A leucine on one helix of the target, a thioredoxin family protein from Absicoccus, sits between a hydrophobic patch and loops bearing aspartates. The binder is an antibody Fv that covers this leucine and reaches to both sides. All structures and effects on binding described here come from prediction rather than laboratory measurement.

The target sequence: MKPVHTNEDYVKAMLQDSISVFLFTGFGCSDCVGMDTIIAHIQPKFANVSFYKVERDELSDLCRDLGVMSVPSFIAYRDGHEISRYVTPFRKTEQEVMDYVAMTVEKEYGNAKI

The starting design: VH: QVQLVQSGAEVKKPGSSVKVSCKASGGSISRSIVSWVRQAPGQGLEWMGWIIQFFGVTNYAQKFQGRVIITADESSNTAYMELNSLKSEDTAVYYCAKNSRRDRRSSESRSFFAFDIWGQGTMVTVSS VL: DIVLTQTPLSLPVSLGDQASISCRSSQSTLNVNNPSQLHWYLQKPGQSPKLLIYKVSNRFSGVPDRFSGSGSGTDFTLKISRVEAEDLGVYFCSQPSNPTTLTFGAGTKLELK

In silico complex, binder last:
Amino acid sequence: MKPVHTNEDYVKAMLQDSISVFLFTGFGCSDCVGMDTIIAHIQPKFANVSFYKVERDELSDLCRDLGVMSVPSFIAYRDGHEISRYVTPFRKTEQEVMDYVAMTVEKEYGNAKI
Amino acid sequence: QVQLVQSGAEVKKPGSSVKVSCKASGGSISRSIVSWVRQAPGQGLEWMGWIIQFFGVTNYAQKFQGRVIITADESSNTAYMELNSLKSEDTAVYYCAKNSRRDRRSSESRSFFAFDIWGQGTMVTVSS
Amino acid sequence: DIVLTQTPLSLPVSLGDQASISCRSSQSTLNVNNPSQLHWYLQKPGQSPKLLIYKVSNRFSGVPDRFSGSGSGTDFTLKISRVEAEDLGVYFCSQPSNPTTLTFGAGTKLELK
Repeated sequence: MKPVHTNEDYVKAMLQDSISVFLFTGFGCSDCVGMDTIIAHIQPKFANVSFYKVERDELSDLCRDLGVMSVPSFIAYRDGHEISRYVTPFRKTEQEVMDYVAMTVEKEYGNAKI
Repeated sequence: QVQLVQSGAEVKKPGSSVKVSCKASGGSISRSIVSWVRQAPGQGLEWMGWIIQFFGVTNYAQKFQGRVIITADESSNTAYMELNSLKSEDTAVYYCAKNSRRDRRSSESRSFFAFDIWGQGTMVTVSS
Repeated sequence: DIVLTQTPLSLPVSLGDQASISCRSSQSTLNVNNPSQLHWYLQKPGQSPKLLIYKVSNRFSGVPDRFSGSGSGTDFTLKISRVEAEDLGVYFCSQPSNPTTLTFGAGTKLELK
């Protein structure tokens, strides 16, 4: 995963003409434990998806403006538009994260059928 | 669809500054990239920079870094381009431009840099 | 930054001619995550530029089918199968240098002989 430290980092990533998935985490978030491992397992299965990590406490104003009230959470973009989000207060399993990313890919590219 | 209307023509002396406005109607520009592009008389198009107001992020072409300031005001739905330390070679028509992003179902999303919405242009003349 | 080289700089034609305009990028934009982002504009005298072709070959809404775009890697072409009077003007290609910056070609003037 690539770290996001500034709003500029965030915007650069969201503007790519490929899917960028942002994981939002927090300092001391017990439900965020193991998310790095989950993403490391998932990332090879999605060659056209880039994964980014946002620390909520480092970018608290951005997270508030985005409506990310809980962690761990996800937002996905392509070419500057939001595709999907998975914003809930609950711990997420590897299968749930994989299903979210698969749904996001399907939503963005699957609707491209002639 | 968003329409972009720019401020009127200006005549400036060398060493001064100009601030061109670009007011949007028909939709908010807060989450849009708004670019500024200029064209000197008889010359080509030159990209100057862009802003995305929601994130408070700007980016400038290296040629203009340190002289250009691009801002936006959400409440008035207006973007601005300020160019400082004007020289005669800054005489140009200045455009604001953006992508409309009307079709969410497109298999090939249009790029934010494929500008289908342009302001009418603002002539800035720099002469002594 | 990427440099876009357009040839020819001036293209004299008669109405009804086929026209072909080249745009060469100093650097390929193709990769796994960023397909080719080359766009074409027409600027008629006294007007703002208008988008013709986006992402190499996609005609923008309302653009006649006599316009076609092609190319890959560093070499891109705009073709007009039969030039009409409303096609006269200056054609620009554009391309992002990276996700956050943009470059235009110098333009090709399509004009009557």

Numbering runs sequentially along each chain, not by an antibody scheme. Each variant is compared with the template, the best design so far.

At the start, VH I33, W50 and F112 surround that leucine, target L15. In CDR-H2, VH F55 lies against target Y10, V11, M14, L62 and L66, with VH F54 and V57 alongside. VL N34, Q37 and K55 make polar contacts with target D17.

The first variant swaps F to R at position 112 of VH, and T to E at position 100 and T to G at position 101 of VL. The takeaway: predicted binding holds steady, so the template stays. The arginine gives up the phenylalanine's packing on target G80 but gains salt bridges to D17 and D79 and a hydrogen bond to the L15 backbone, perhaps an even trade. VL E100 rests on target K12 as the threonine does, and position 101 makes no lasting contact.

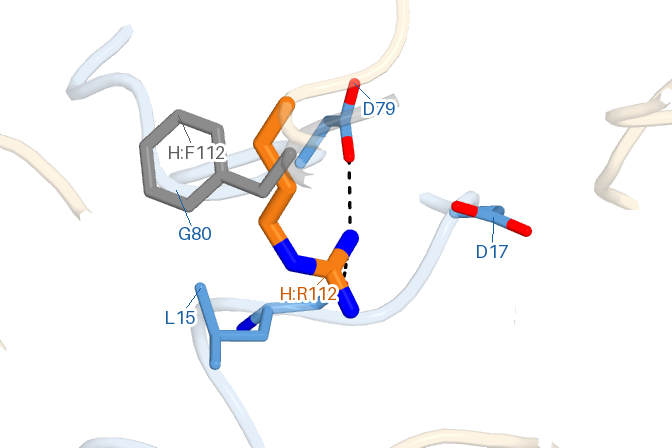
F to R at VH position 112 near target L15, D17, D79 and G80, with the old side chain gray, the new one orange and the target blue. In every panel, a dashed line is a polar contact in that particular model; the description keeps to bonds found in a majority of the models.

The next variant swaps S to H at position 111 of VH and K to S at position 55 of VL. As a result, predicted affinity holds, and neither swap is kept. The histidine packs on target D79 in place of a backbone hydrogen bond. Removing the lysine costs a salt bridge to target D17 but also ends a like-charge approach to R78, and these effects may cancel.

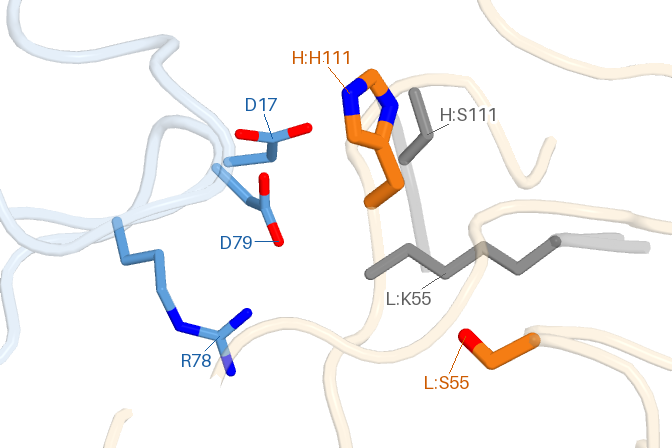
S to H at VH position 111 and K to S at VL position 55, with target D17, R78 and D79.

Three swaps come together in CDR-H3 of VH: S to T at position 109, S to V at position 111 and F to W at position 112. After them, modelled affinity is lower. The tryptophan still meets target L15 and D79, but loses G80 and the backbone hydrogen bond to D79. Position 111 loses its own bond to D79, and position 109 its faint touch on H81. Bulkier residues may unseat the loop, even though VH R110 gains a hydrogen bond to target H81.

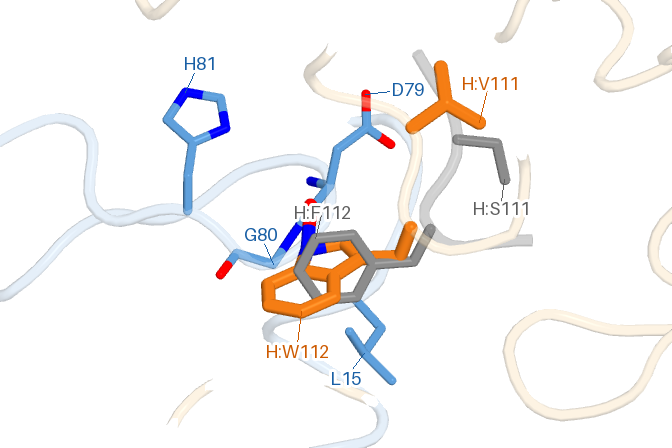
F to W at VH position 112 and S to V at position 111, with target L15, D79, G80 and H81.

In CDR-L1 of VL, a variant swaps N to P at position 33 and S to N at position 36. Here the takeaway is that predicted binding improves, and this becomes the template. The contacts do not explain why: position 33 merely shifts from brushing target S18 and N48 to brushing D17, and position 36 stays clear. Proline restricts the backbone and might steady the loop, but either swap could be responsible.

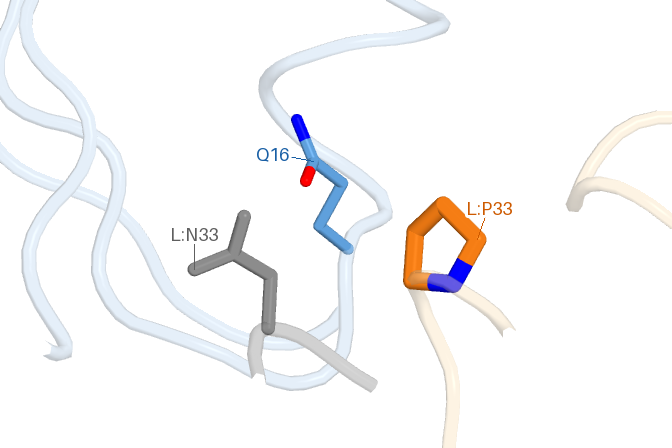
N to P at VL position 33 near target Q16, with the old binder laid onto the new pose.

Next come R to E at position 31 and F to L at position 54 of VH, with P to H at position 35 of VL. As a result, computed affinity decreases sharply. The phenylalanine packs on target D65 and L66, whereas the smaller leucine only grazes D65. The other two positions lose slight contacts, and VL N34 lets go of target D17. The damage may therefore come from both ends of the interface.

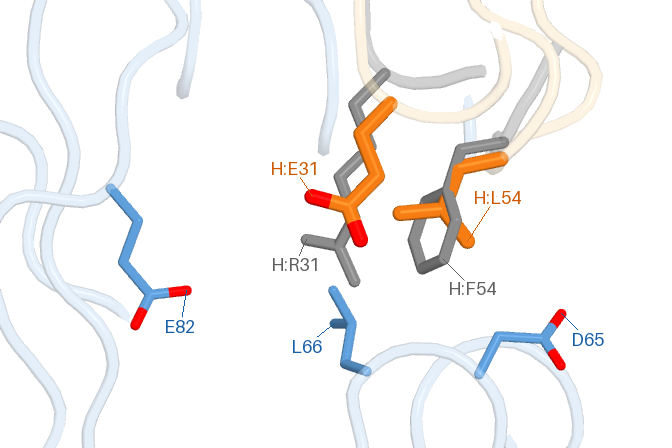
F to L at VH position 54 and R to E at position 31, with target D65, L66 and E82.

Another variant pairs R to Y at position 101 of VH with P to L at position 33 of VL. After these swaps, predicted affinity is much lower. The tyrosine packs on target H81 without the arginine's hydrogen bond, and VH F112 slips off target D79 and G80. The leucine gains contacts with target S18 and N48, but these apparently cannot offset a disturbed CDR-H3, the missing proline, or both.

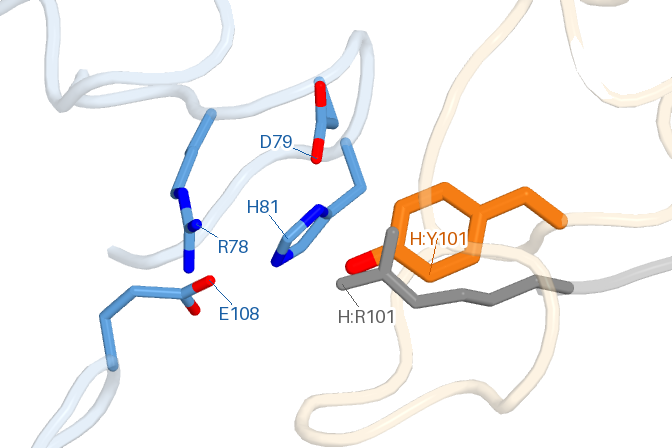
R to Y at VH position 101, with target R78, D79, H81 and E108.

The following variant changes only VL: P to K at position 35, N to D at position 98 and P to D at position 99. The takeaway is an improvement in predicted binding, and all three enter the template. Both aspartates lie at the edge of target K12, so charge attraction is plausible, although neither forms a salt bridge. The lysine makes no stable contact, and VL Q37 loses its hydrogen bond to target D17, leaving the gain only loosely explained.

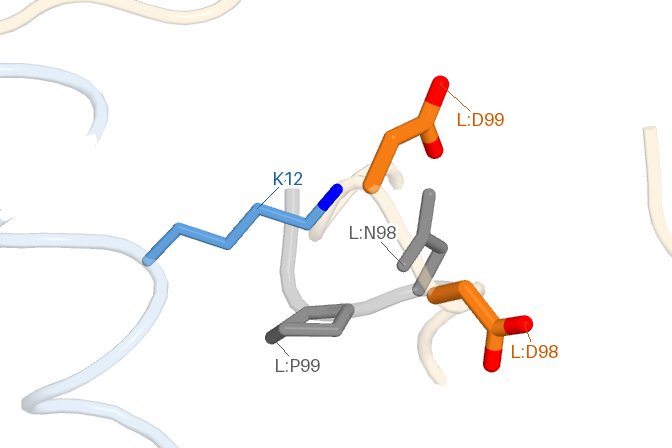
N to D at VL position 98 and P to D at position 99 near target K12, with the old binder laid onto the new pose.

Two neighbors in VH change together, F to L at position 54 and F to I at position 55. As a result, predicted affinity falls steeply. The isoleucine keeps target L62 and L66 but loses Y10, V11, M14 and the backbone hydrogen bond to N7. The leucine again loses target L66. Both replacements are hydrophobic, which suggests that this patch also needs the reach and flat faces of aromatic rings.

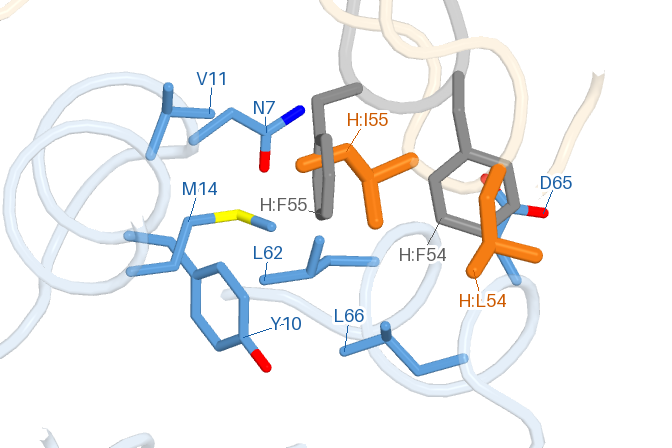
F to L at VH position 54 and F to I at position 55, with target N7, Y10, V11, M14, L62, D65 and L66.

F to R at position 112 of VH returns, now with Q to V at position 37 and D to N at position 98 of VL. Afterward, modelled affinity is lower. The arginine again trades target G80 for polar bonds, but this time bridges only D79. The valine scarcely reaches target D17, position 98 loses its charge and its touch on K12, and VL K55 loses a salt bridge to D79. Since the arginine is tolerated in the earlier variant, the VL swaps may contribute.

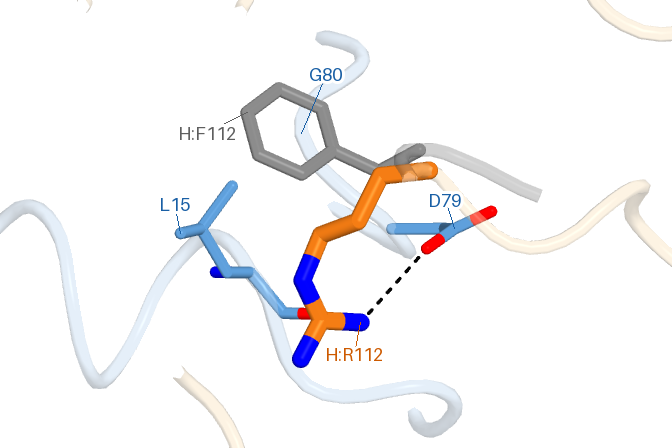
F to R at VH position 112, with target L15, D79 and G80.

F to L at position 54 of VH is then combined with F to A at position 60 of VL. The takeaway: predicted binding deteriorates badly. The leucine packs on target D65 but misses L66, and VH F112 loses its backbone bond to D79. VL position 60 does not engage the target, though it could matter structurally. The leucine swap is never tested alone, but it is the common thread in three large drops.

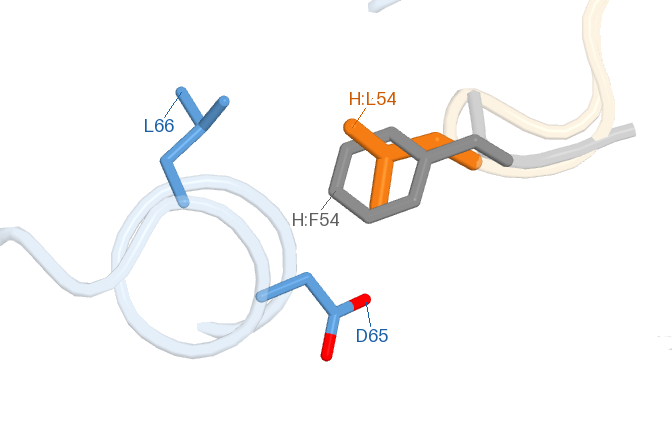
F to L at VH position 54, with target D65 and L66.

A further variant swaps N to F at position 99 and S to P at position 109 of VH, with D to N at position 98 of VL. As a result, computed affinity decreases. The phenylalanine and proline turn light touches into packing on target H81 and R78, respectively, yet VH F112 comes off D79. That shift, or once more removing the negative charge near target K12, may outweigh the new packing.

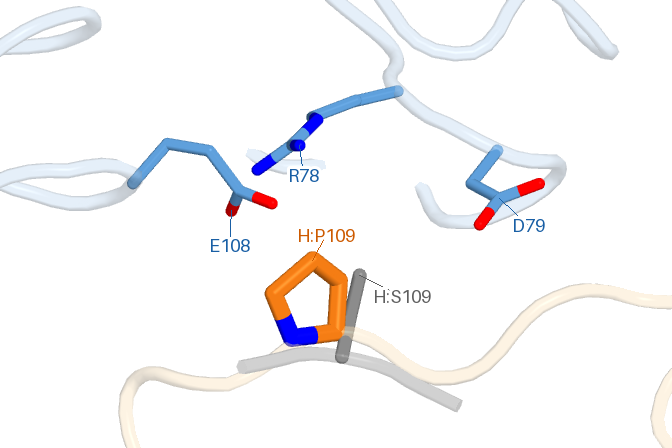
S to P at VH position 109, with target R78, D79 and E108.

Next are S to N at position 100 and S to G at position 107 of VH. After them, predicted affinity is about the same, and the template stands. Position 100 loses a faint contact with target H81, while position 107 moves from skimming N111 to skimming A112. Such marginal contacts seem to count for little.

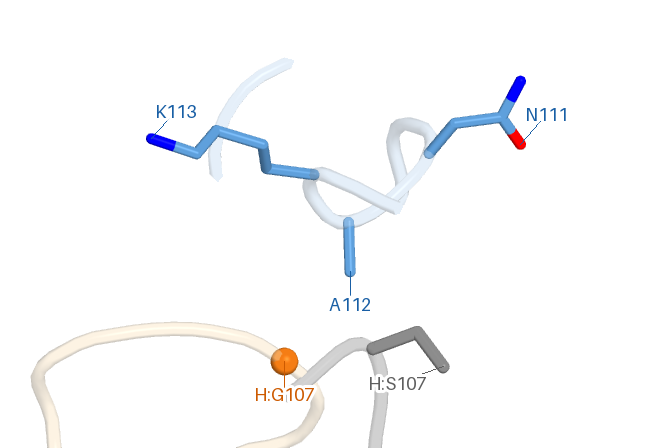
S to G at VH position 107, with target N111, A112 and K113.

S to D at position 107 of VH is paired with T to I at position 100 of VL. The takeaway is that predicted binding holds steady, so neither is adopted. The aspartate finds no partner, and the isoleucine packs on target K12 where the threonine grazes L15. New polar bonds elsewhere, to target Q16, D17 and E108, bring no evident benefit, perhaps because water competes for exposed groups.

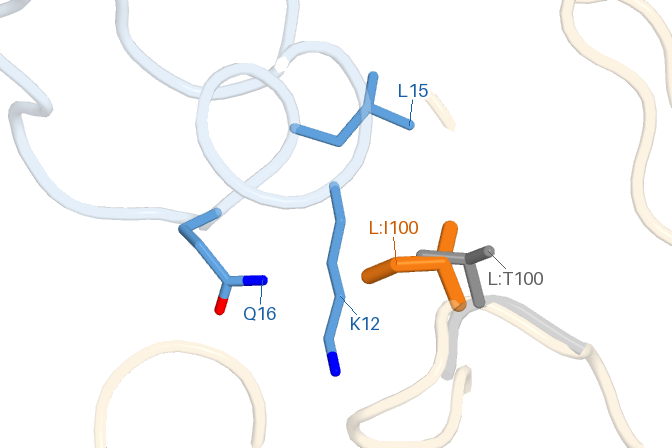
T to I at VL position 100, with target K12, L15 and Q16.

Another VH variant swaps S to T at position 100, R to P at position 104 and R to Y at position 110. As a result, expected affinity holds, and the template is unchanged. The threonine and proline make no persistent contact, and the tyrosine skims target D79 and H81 just as the arginine does. These side chains appear peripheral.

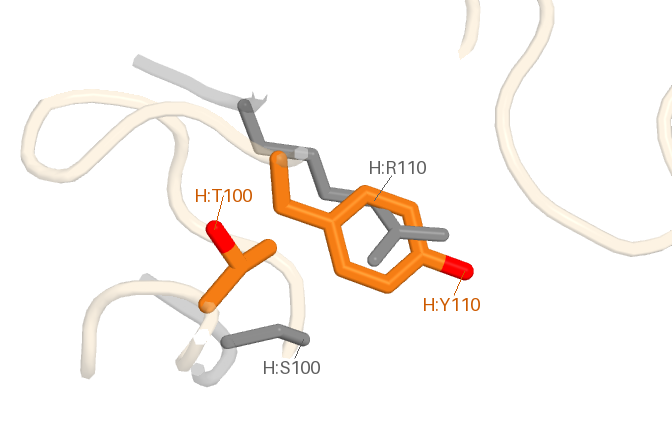
R to Y at VH position 110 and S to T at position 100, with no target residue close enough to draw.

V to N at position 57 and S to P at position 109 of VH come with D to E at position 98 of VL. After these swaps, predicted affinity is far lower. The valine packs on target N7, E8 and V11, while the polar asparagine retains only V11. The proline loses the serine's light contacts, and the glutamate still brushes target K12. Lost packing at position 57 is a likely cause, though the proline may also distort CDR-H3.

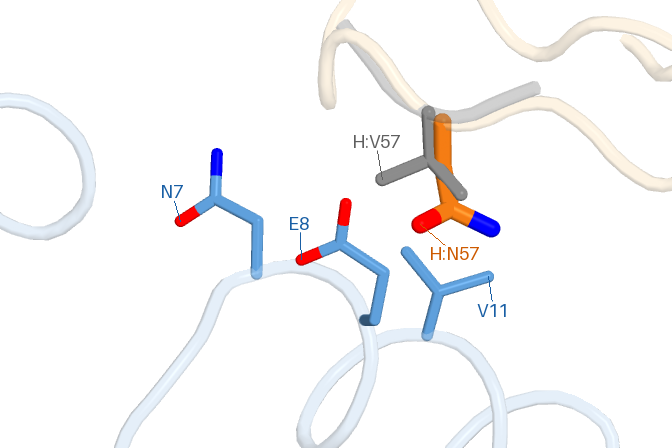
V to N at VH position 57, with target N7, E8 and V11.

The best design overall carries five VL swaps: N to P at position 33, P to K at position 35, S to N at position 36, N to D at position 98 and P to D at position 99. VH is unchanged. It is predicted to bind better than the start, with a confidently modelled interface.

The final design: VH: QVQLVQSGAEVKKPGSSVKVSCKASGGSISRSIVSWVRQAPGQGLEWMGWIIQFFGVTNYAQKFQGRVIITADESSNTAYMELNSLKSEDTAVYYCAKNSRRDRRSSESRSFFAFDIWGQGTMVTVSS VL: DIVLTQTPLSLPVSLGDQASISCRSSQSTLNVPNKNQLHWYLQKPGQSPKLLIYKVSNRFSGVPDRFSGSGSGTDFTLKISRVEAEDLGVYFCSQPSDDTTLTFGAGTKLELK

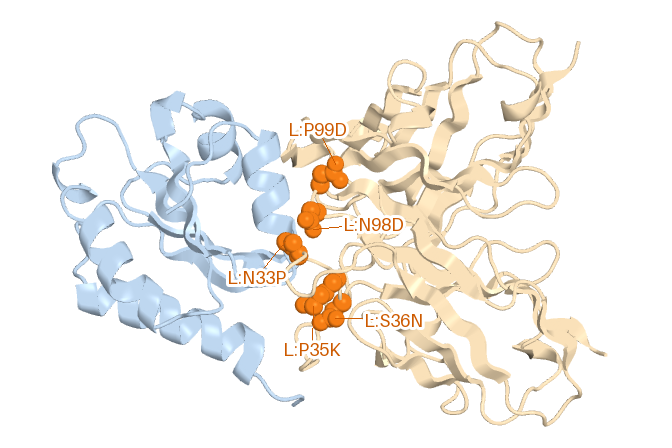
The final complex, with the target pale blue, the binder pale orange and side chains that differ from the start as orange spheres.

For this target, the predictions favor phenylalanines at VH positions 54 and 55 over the patch of target Y10, V11, M14, L62 and L66, with a small hydrophobic residue such as VH V57 beside them. Target L15 is covered by the nonpolar VH I33, W50, I52 and F112, the last also holding D79 through its backbone. Polar or positive side chains at VL positions 34, 37 and 55 suit target D17 and D79. More tentatively, the predictions favor proline at VL position 33 and acidic residues at VL positions 98 and 99, near target K12. They argue against shrinking the CDR-H2 aromatics, making VH position 57 polar, and CDR-H3 swaps that pull VH F112 away from target D79, even when new contacts appear elsewhere.